# Nanobody substitutions against a Flavobacteriaceae HEAT repeat protein

A histidine, flanked on its helix by a second histidine, marks this largely helical site on a HEAT repeat domain-containing protein from Flavobacteriaceae. All structures and binding outcomes described here came from computed models of the complex, and none was measured.

Target sequence: MQNIENLISKIIPPDSREEREGFTNDEIISALTSEEHKAVEIRLIQMLDKKADLLIGQTLVKMESVNSLSTLLKRLELKNSPFERIIWAGLINNLKMGDPEMEKIAFEEFEKLEFIYAIQGGIFLDLIKFDSPRINCRIELFVNHKYDLVAHHAKMVLNHNGYADAFNEKAVHNRWWELWK

Starting nanobody: EVQLVESGGGVVQPGGSLRLSCAASGFTFSYYFMYWYRQAAGIERELIASISDDGLTYFVDSVKGRFTISRDNSENTMYLQMNSLRAEDTGLYYCAALTRRLFEDIRDVGELYWGQGTLVTVSS

Folding the sequences together gives this model.
């Protein structure tokens, strides 16, 4: 078993926004043994119990940590901001692969949400992940919003479109080059 | 300090192509939604294309099917490939960036950062 403190130091996202660039813990998480996974999970849950750190919550969901559910629910219940409650409900919804109670919370908090928060956080991207007809119907009310970014984010999440190969940048560049050979 | 620098603009005939680049520095590029705006003379800037931090793309109807957008997070650069260009595509093209992180530790929330623009002229 690898030293648990070394694993924790590699899995925890850095504190500053600048240091988080390019940070990933995907390979470390995928390489954990069952014993390491359990030990890391326990430590991250303990840290989340002490401080509401979204990145630790996201890491626990990425680890598929069912044992973190009670702590995630506690953090959701302590949040007062509609914006934050939607985000934390989304984590739990993801971990449970869909949860009607989390969808209900997200919809009710969305009804309280001010437009400026939707612009600032791109909250429609989080809301669409509930796969909820009533949430999506409410987002549609924003597609013609007078504020350009609000309308745009609504259109983006509801009607995303683009060139089919946008997710393969290298293939697009290769085609472009090959026209000159 | 946040900087966005567009390049790749120029003069092209109708039906031609151009590829614009937006080089970003001074922020964590992978956290940001990235946008292309264009501005014709005497008109307000219009949003024409976007790409989210996880690669979701959107285009306004006037460019859909003719333009593609991509990002390379390892090089902190966004691209706009413009094909089948028309006279009405003439204008200044700006890239913009918006952070989506609005949690307790977020410092610079909800503001668009702008580049200086690169000129595209489509003329016969």
């Amino acid at each position: 078993m690898q030293n648990i403190e070394n694993l924790i130091s590699k899995i925890i996202p850095p504190d500053s926004r600048e240091e988080r660039e390019g940070f990933t813990n995907d390979e470390i998480i995928s390489a954990l043994t069952s014993e390491e996974h359990k030990a890391v999970e326990i430590r991250l849950i303990q840290m989340l119990d002490k401080k509401a750190d979204l990145l630790i919550g996201q890491t626990l969901v990425k680890m598929e940590s069912v044992n973190s559910l009670s702590t995630l629910l506690k953090r959701l219940e302590l949040k007062n901001s509609p914006f934050e409650r939607i985000i934390w409900a989304g984590l739990i919804n993801n971990l449970k692969m869909g949860d009607p109670e989390m969808e209900k919370i997200a919809f009710e908090e969305f009804e309280k949400l001010e437009f400026i928060y939707a612009i600032q956080g791109g909250i429609f991207l989080d809301l669409i992940k509930f796969d909820s007809p009533r949430i999506n119907c409410r987002i549609e009310l924003f597609v013609n919003h007078k504020y350009d970014l609000v309308a745009h984010h609504a259109k983006m999440v509801l009607n995303h479109n683009g060139y089919a190969d946008a997710f393969n940048e290298k293939a697009v560049h290769n085609r472009w080059w090959e026209l000159w050979k | 300090e946040v900087q966005l620098v567009e390049s790749g603009g120029g003069v092209v005939q109708p039906g031609g192509s151009l590829r614009l680049s937006c080089a970003a520095s001074g922020f964590t590029f992978s956290y940001y939604f990235m946008y292309w705006y264009r501005q014709a003379a005497g008109i307000e800037r219009e949003l024409i294309a976007s790409i989210s931090d996880d690669g979701l793309t959107y285009f306004v109807d006037s460019v859909k099917g003719r333009f593609t957008i991509s990002r390379d997070n390892s090089e902190n650069t966004m691209y706009l490939q413009m094909n089948s260009l028309r006279a009405e595509d003439t204008g200044l093209y700006y890239c913009a960036a918006l952070t989506r992180r609005l949690f307790e530790d977020i410092r610079d929330v909800g503001e668009l950062y702008w580049g200086q623009g690169t000129l595209v002229t489509v003329s016969s």

Numbering runs sequentially along each chain and follows no antibody scheme. In the starting model, CDR1 and CDR2 covered the target helix bearing His152 and His153, CDR2 extended to the loop beyond it, and CDR3 formed salt bridges with target Arg17 and Asp126. Each step was made on, and compared with, the best design so far, called the baseline.

## Step 1. Y35Q

The CDR1 substitution Y35Q was disfavored by the calculation and was dropped. Binder Tyr35 had rested against target Leu149 and His152 and hydrogen-bonded to His153. Glutamine can hydrogen-bond too, but it is shorter and has no ring. The variant could not be placed reliably, so its contacts were unknown.

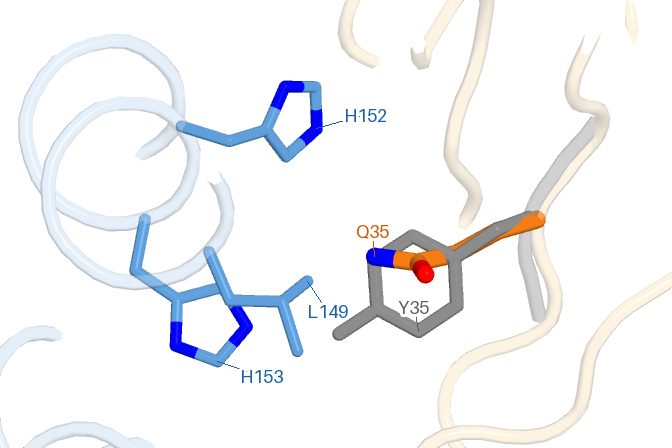
Y35Q overlaid on the earlier pose near target Leu149, His152 and His153, with the old side chain gray, the new one orange and target residues blue. Only one of the repeated predictions is pictured each time, with dashes for its possible hydrogen bonds; the text counts only contacts that most of the models share.

## Step 2. L102W

L102W, in CDR3, outperformed the start in silico and became the baseline. Binder Leu102 had lacked a consistent partner, whereas tryptophan lay against target Arg20, Leu55 and Gln58, probably because its broad ring reached farther. The pose shifted, bringing CDR1 onto target Gly22 and Thr24 and taking binder Leu112 off target Leu149.

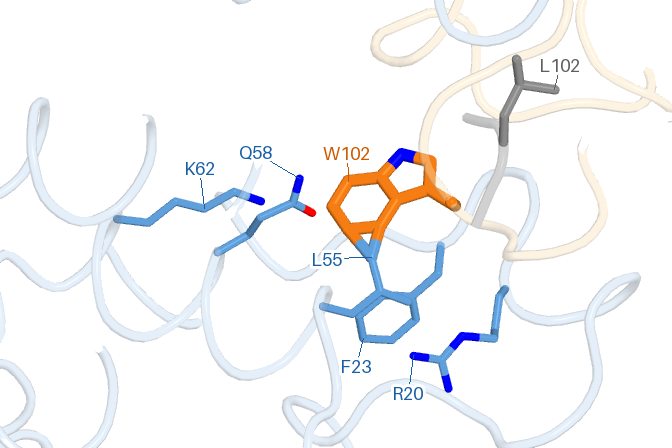
L102W near target Arg20, Leu55 and Gln58, with the old binder overlaid on the new pose.

## Step 3. Y35N and E104L

Y35N in CDR1 and E104L in CDR3 were together predicted to diminish binding greatly, and neither was kept. No dependable pose emerged. Binder Tyr35 had engaged target Leu149 and His153, while binder Glu104 had only grazed target Leu54 and Glu84. The lost tyrosine was therefore the likelier cause, although neither substitution was tried alone.

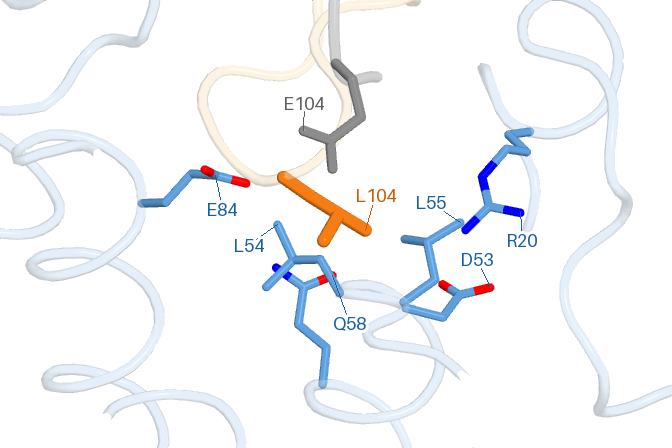
E104L overlaid on the earlier pose, near target Leu54, Leu55 and Glu84.

## Step 4. Y31E

With Y31E in CDR1, the design underperformed in silico, and the baseline stood. Binder Tyr31 had covered target Phe23 and Thr24, hydrogen-bonding to the Phe23 backbone and to Thr24 and Lys62. Glutamate merely brushed Phe23 and made no salt bridge with Lys62, suggesting that a charge could not replace the ring on this loop.

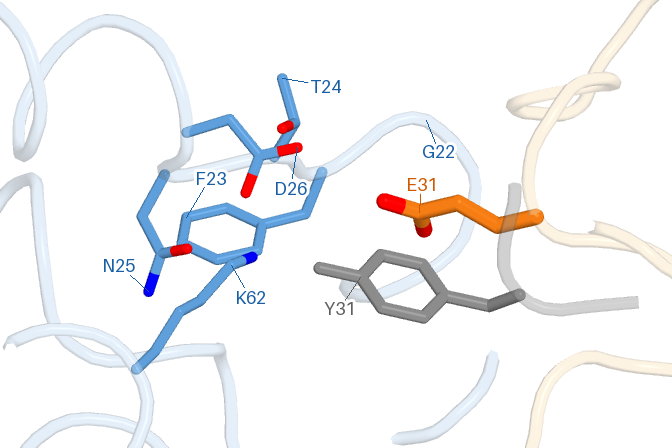
Y31E beside target Phe23, Thr24 and Lys62.

## Step 5. T99R and F103Y

The CDR3 pair T99R and F103Y was predicted to boost binding, and both were carried forward. Binder Thr99 had hardly reached target Glu21, but the longer, positive arginine formed a salt bridge with it. The ring at binder position 103 moved from target Arg17 to Leu54.

Elsewhere, binder Thr28, Phe33 and Arg100 gained packing on target Glu21, Gly122 and Leu125, respectively, while binder Tyr31 and Trp102 lost theirs on target Thr24 and Arg20. The salt bridge plausibly helped, but the gain could not be assigned to either substitution.

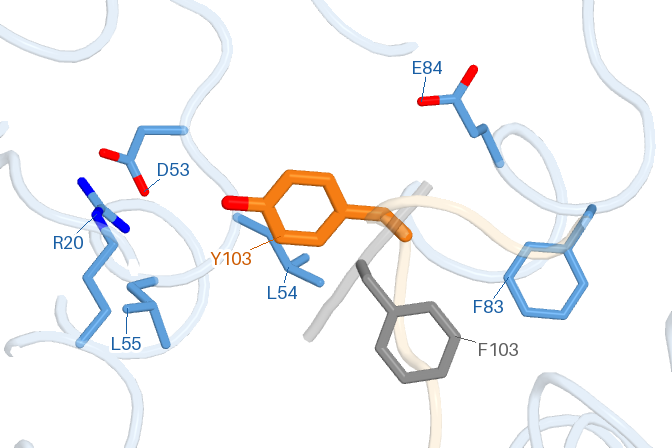
F103Y near target Arg20, Leu54 and Phe83, with the old binder overlaid on the new pose.

## Step 6. T57A

T57A, in CDR2, was strongly disfavored by the calculation and was set aside. Binder Thr57 had hydrogen-bonded to the backbone of target Asn161 and Gly162 through both its main chain and its side chain, and had touched Ala164. Alanine kept only faint contact with this loop. As the pose shifted, binder Gly55 lost its backbone bond to target Ala164 and binder Leu56 left target Tyr163, so threonine appeared to steady its neighbors too.

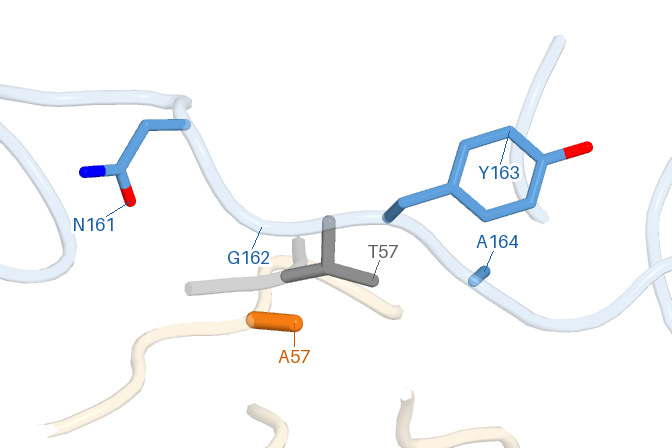
T57A beside target Asn161, Gly162 and Ala164.

## Step 7. S50I

S50I, also in CDR2, was favored by the calculation and joined the baseline. Binder Ser50 had hydrogen-bonded to target His152, whereas isoleucine nestled against both His152 and Met156. Covering the ring and the nonpolar methionine was apparently worth more than the polar bond.

Binder Ser52 and Leu98 also picked up target Leu125 and Ile119, respectively, and binder Arg100 bonded to the backbone of target Gly121. In exchange, binder Tyr58 left target His152 and binder Thr28 lost its bond to target Gly22.

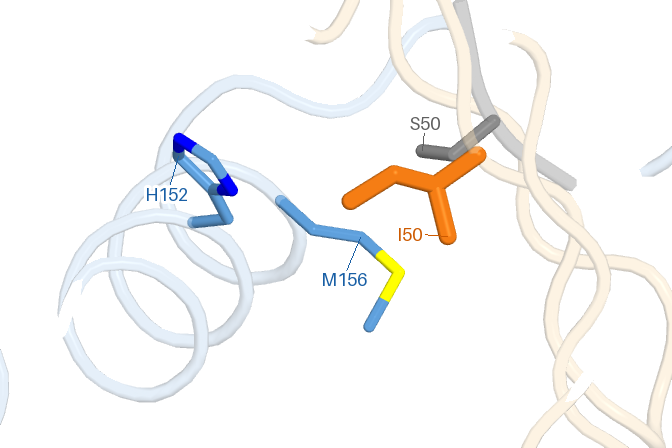
S50I beside target His152 and Met156.

## Step 8. L56I and R99G

Combining L56I in CDR2 with R99G in CDR3 gave a variant that underperformed badly in silico and was discarded. Binder Leu56 had fitted among target Leu125, Val157, His160 and Tyr163, while isoleucine, in a shifted pose, met Met156 and His160. Glycine at binder position 99 gave up the salt bridge to target Glu21 and may have loosened CDR3. Either substitution, or both, could have been responsible.

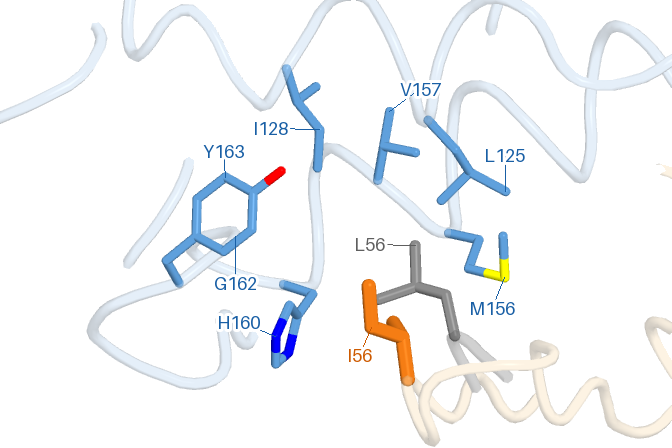
L56I among target Leu125, Met156, Val157, His160 and Tyr163.

## Step 9. W102V

The CDR3 substitution W102V was predicted to diminish binding, so tryptophan stayed. In this baseline, binder Trp102 had leaned on target Leu54, and valine only skimmed target Phe83. The pose moved, with binder Leu98 and Val109 losing target Ile119 and binder Ile106 losing target Gln120. As in step 2, a large ring seemed to seat CDR3 better than a smaller aliphatic side chain.

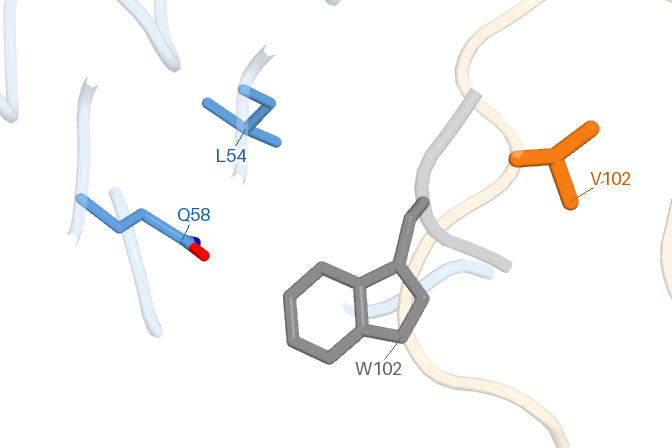
W102V beside target Leu54 and Gln58.

## Step 10. L56Y

L56Y, in CDR2, underperformed the baseline in silico and was not retained. Tyrosine still met target Leu125 and His160 but traded Val157 and Tyr163 for Ile128 and Met156. The pose shifted, breaking backbone bonds from binder Gly55 and Thr57 to target Ala164 and Gly162, and placing binder Arg100 near the like charge of target Lys129. The ring may have been too bulky to let the two loops lie together.

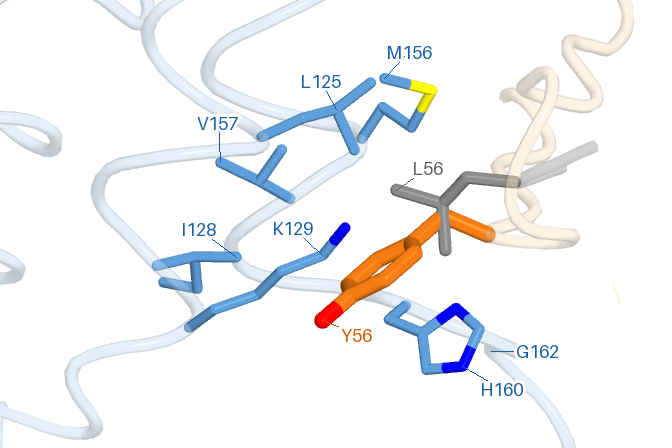
L56Y among target Leu125, Ile128, Met156 and His160.

## Step 11. Y58E

For Y58E in CDR2, the prediction was sharply diminished binding, and the baseline was kept. Binder Tyr58 had spread across target Lys155, Met156 and Asn159. Glutamate might have been expected to pair with the lysine, but the model found no trustworthy arrangement for the complex. This patch probably needed a broad packing surface more than an opposite charge.

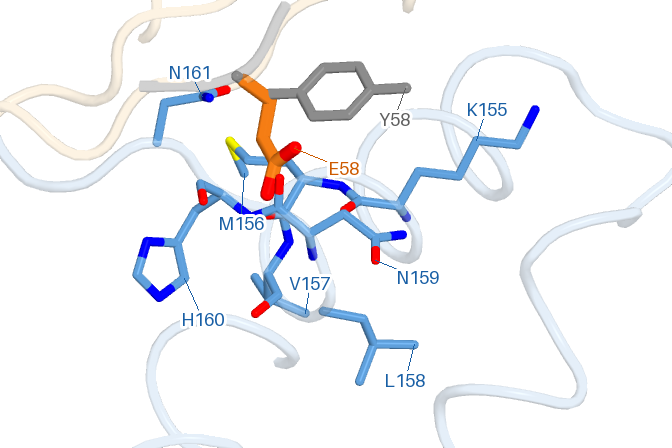
Y58E overlaid on the earlier pose, near target Lys155, Met156 and Asn159.

## Step 12. Y35M

Y35M, in CDR1, was heavily disfavored by the calculation and went no further. Binder Tyr35 had combined packing against target Leu149 with a hydrogen bond to His153. Methionine is nonpolar but offers neither ring nor hydroxyl, and its pose remained uncertain. Hydrophobicity alone seemed insufficient here.

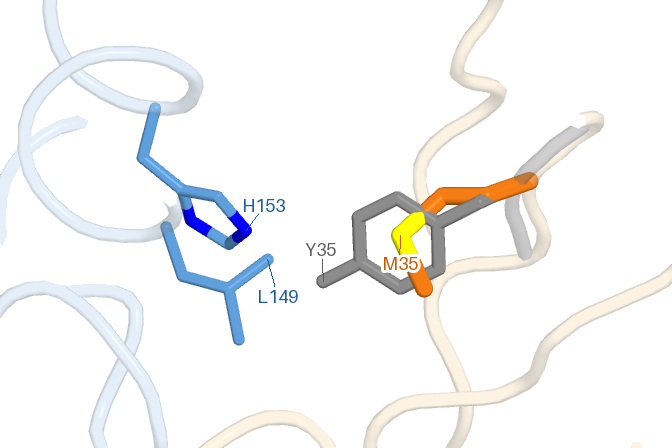
Y35M overlaid on the earlier pose, near target Leu149 and His153.

## Step 13. T57S

The CDR2 variant T57S underperformed by a wide margin in silico, so threonine remained. Despite keeping a hydroxyl, serine lost the bonds to target Asn161 and Gly162 and only glanced off Met156. Binder Gly55, Leu56 and Phe59 also lost contacts with that target loop. Together with step 6, this suggested that threonine's branching methyl mattered, perhaps by touching target Ala164 and orienting the hydroxyl.

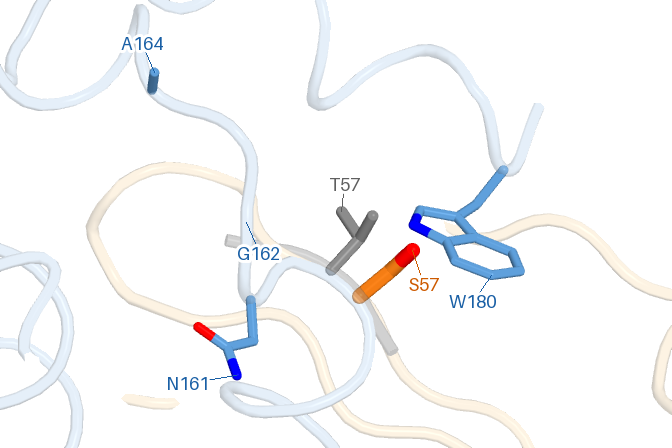
T57S beside target Asn161, Gly162 and Ala164.

## Step 14. Y35Q

Y35Q, repeated on the current baseline, was predicted to diminish binding severely and was again dropped. With binder Tyr35 no longer there to meet target Leu149 and His153, the model gave no reliable pose. The gains made elsewhere since step 1 had evidently not made the tyrosine dispensable.

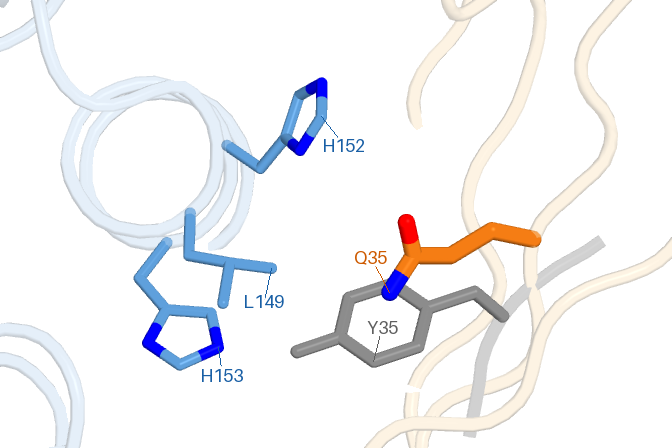
Y35Q beside target Leu149 and His153.

## Step 15. F33S

F33S, in CDR1, was strongly disfavored by the calculation, leaving the baseline in place. Binder Phe33 had bridged target Gly122, Leu125 and His153, whereas serine scarcely reached Leu125. The binder shifted, gaining contacts at target Glu21, Gly22 and Met156 but losing others, including hydrogen bonds to target Arg20 and Ala164. Removing the ring probably left a gap between the target helices.

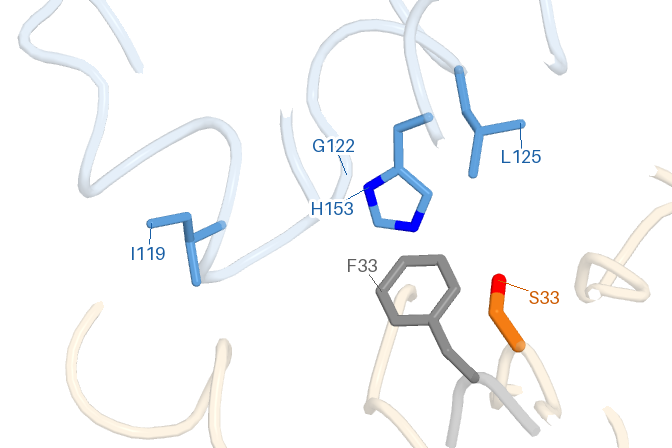
F33S among target Gly122, Leu125 and His153.

## Step 16. I106R

I106R, in CDR3, performed about as well as the baseline in silico and was not adopted. Binder Ile106 had sat against target Ile116, Tyr117 and Gln120, while arginine made only marginal contact with Phe115. Binder Glu104 gained a hydrogen bond to target Ser81, but binder Tyr31 and Leu98 lost contacts. These changes did not readily explain the even result.

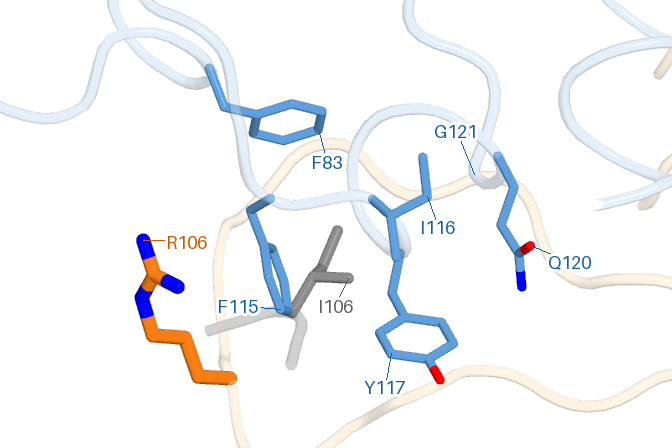
I106R near target Phe115, Ile116, Tyr117 and Gln120.

## The best design and what the target wants

The step 7 design ranked highest, carrying S50I, T99R, L102W and F103Y. It far outperformed the start in silico, although its interface was predicted with only moderate confidence.

Final nanobody: EVQLVESGGGVVQPGGSLRLSCAASGFTFSYYFMYWYRQAAGIERELIAIISDDGLTYFVDSVKGRFTISRDNSENTMYLQMNSLRAEDTGLYYCAALRRRWYEDIRDVGELYWGQGTLVTVSS

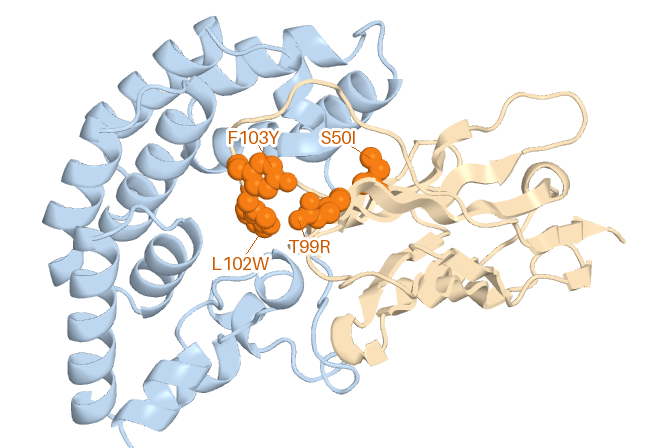
The whole final complex, with the target pale blue, the binder pale orange and side chains that differ from the start as orange spheres.

The predictions favored aromatic and nonpolar cover for the target's histidine-bearing helix. On the binder, that meant Phe33 and Tyr35 at target His153, Ile50 at target His152 and Met156, and Tyr58 over target Lys155 and Met156. Along the target loop from His160 to Ala164, they favored binder Leu56 for fit and Thr57 for backbone pairing. In CDR3 they preferred a large ring at position 102, and Arg99 with Tyr103 as a pair, while position 106 tolerated arginine.

The calculations argued against replacing the binder's rings at positions 31, 33, 35 and 58 with the smaller, polar or charged residues tried, and against methionine at 35. They also disfavored enlarging Leu56 to tyrosine or trimming Thr57, even by a single methyl group.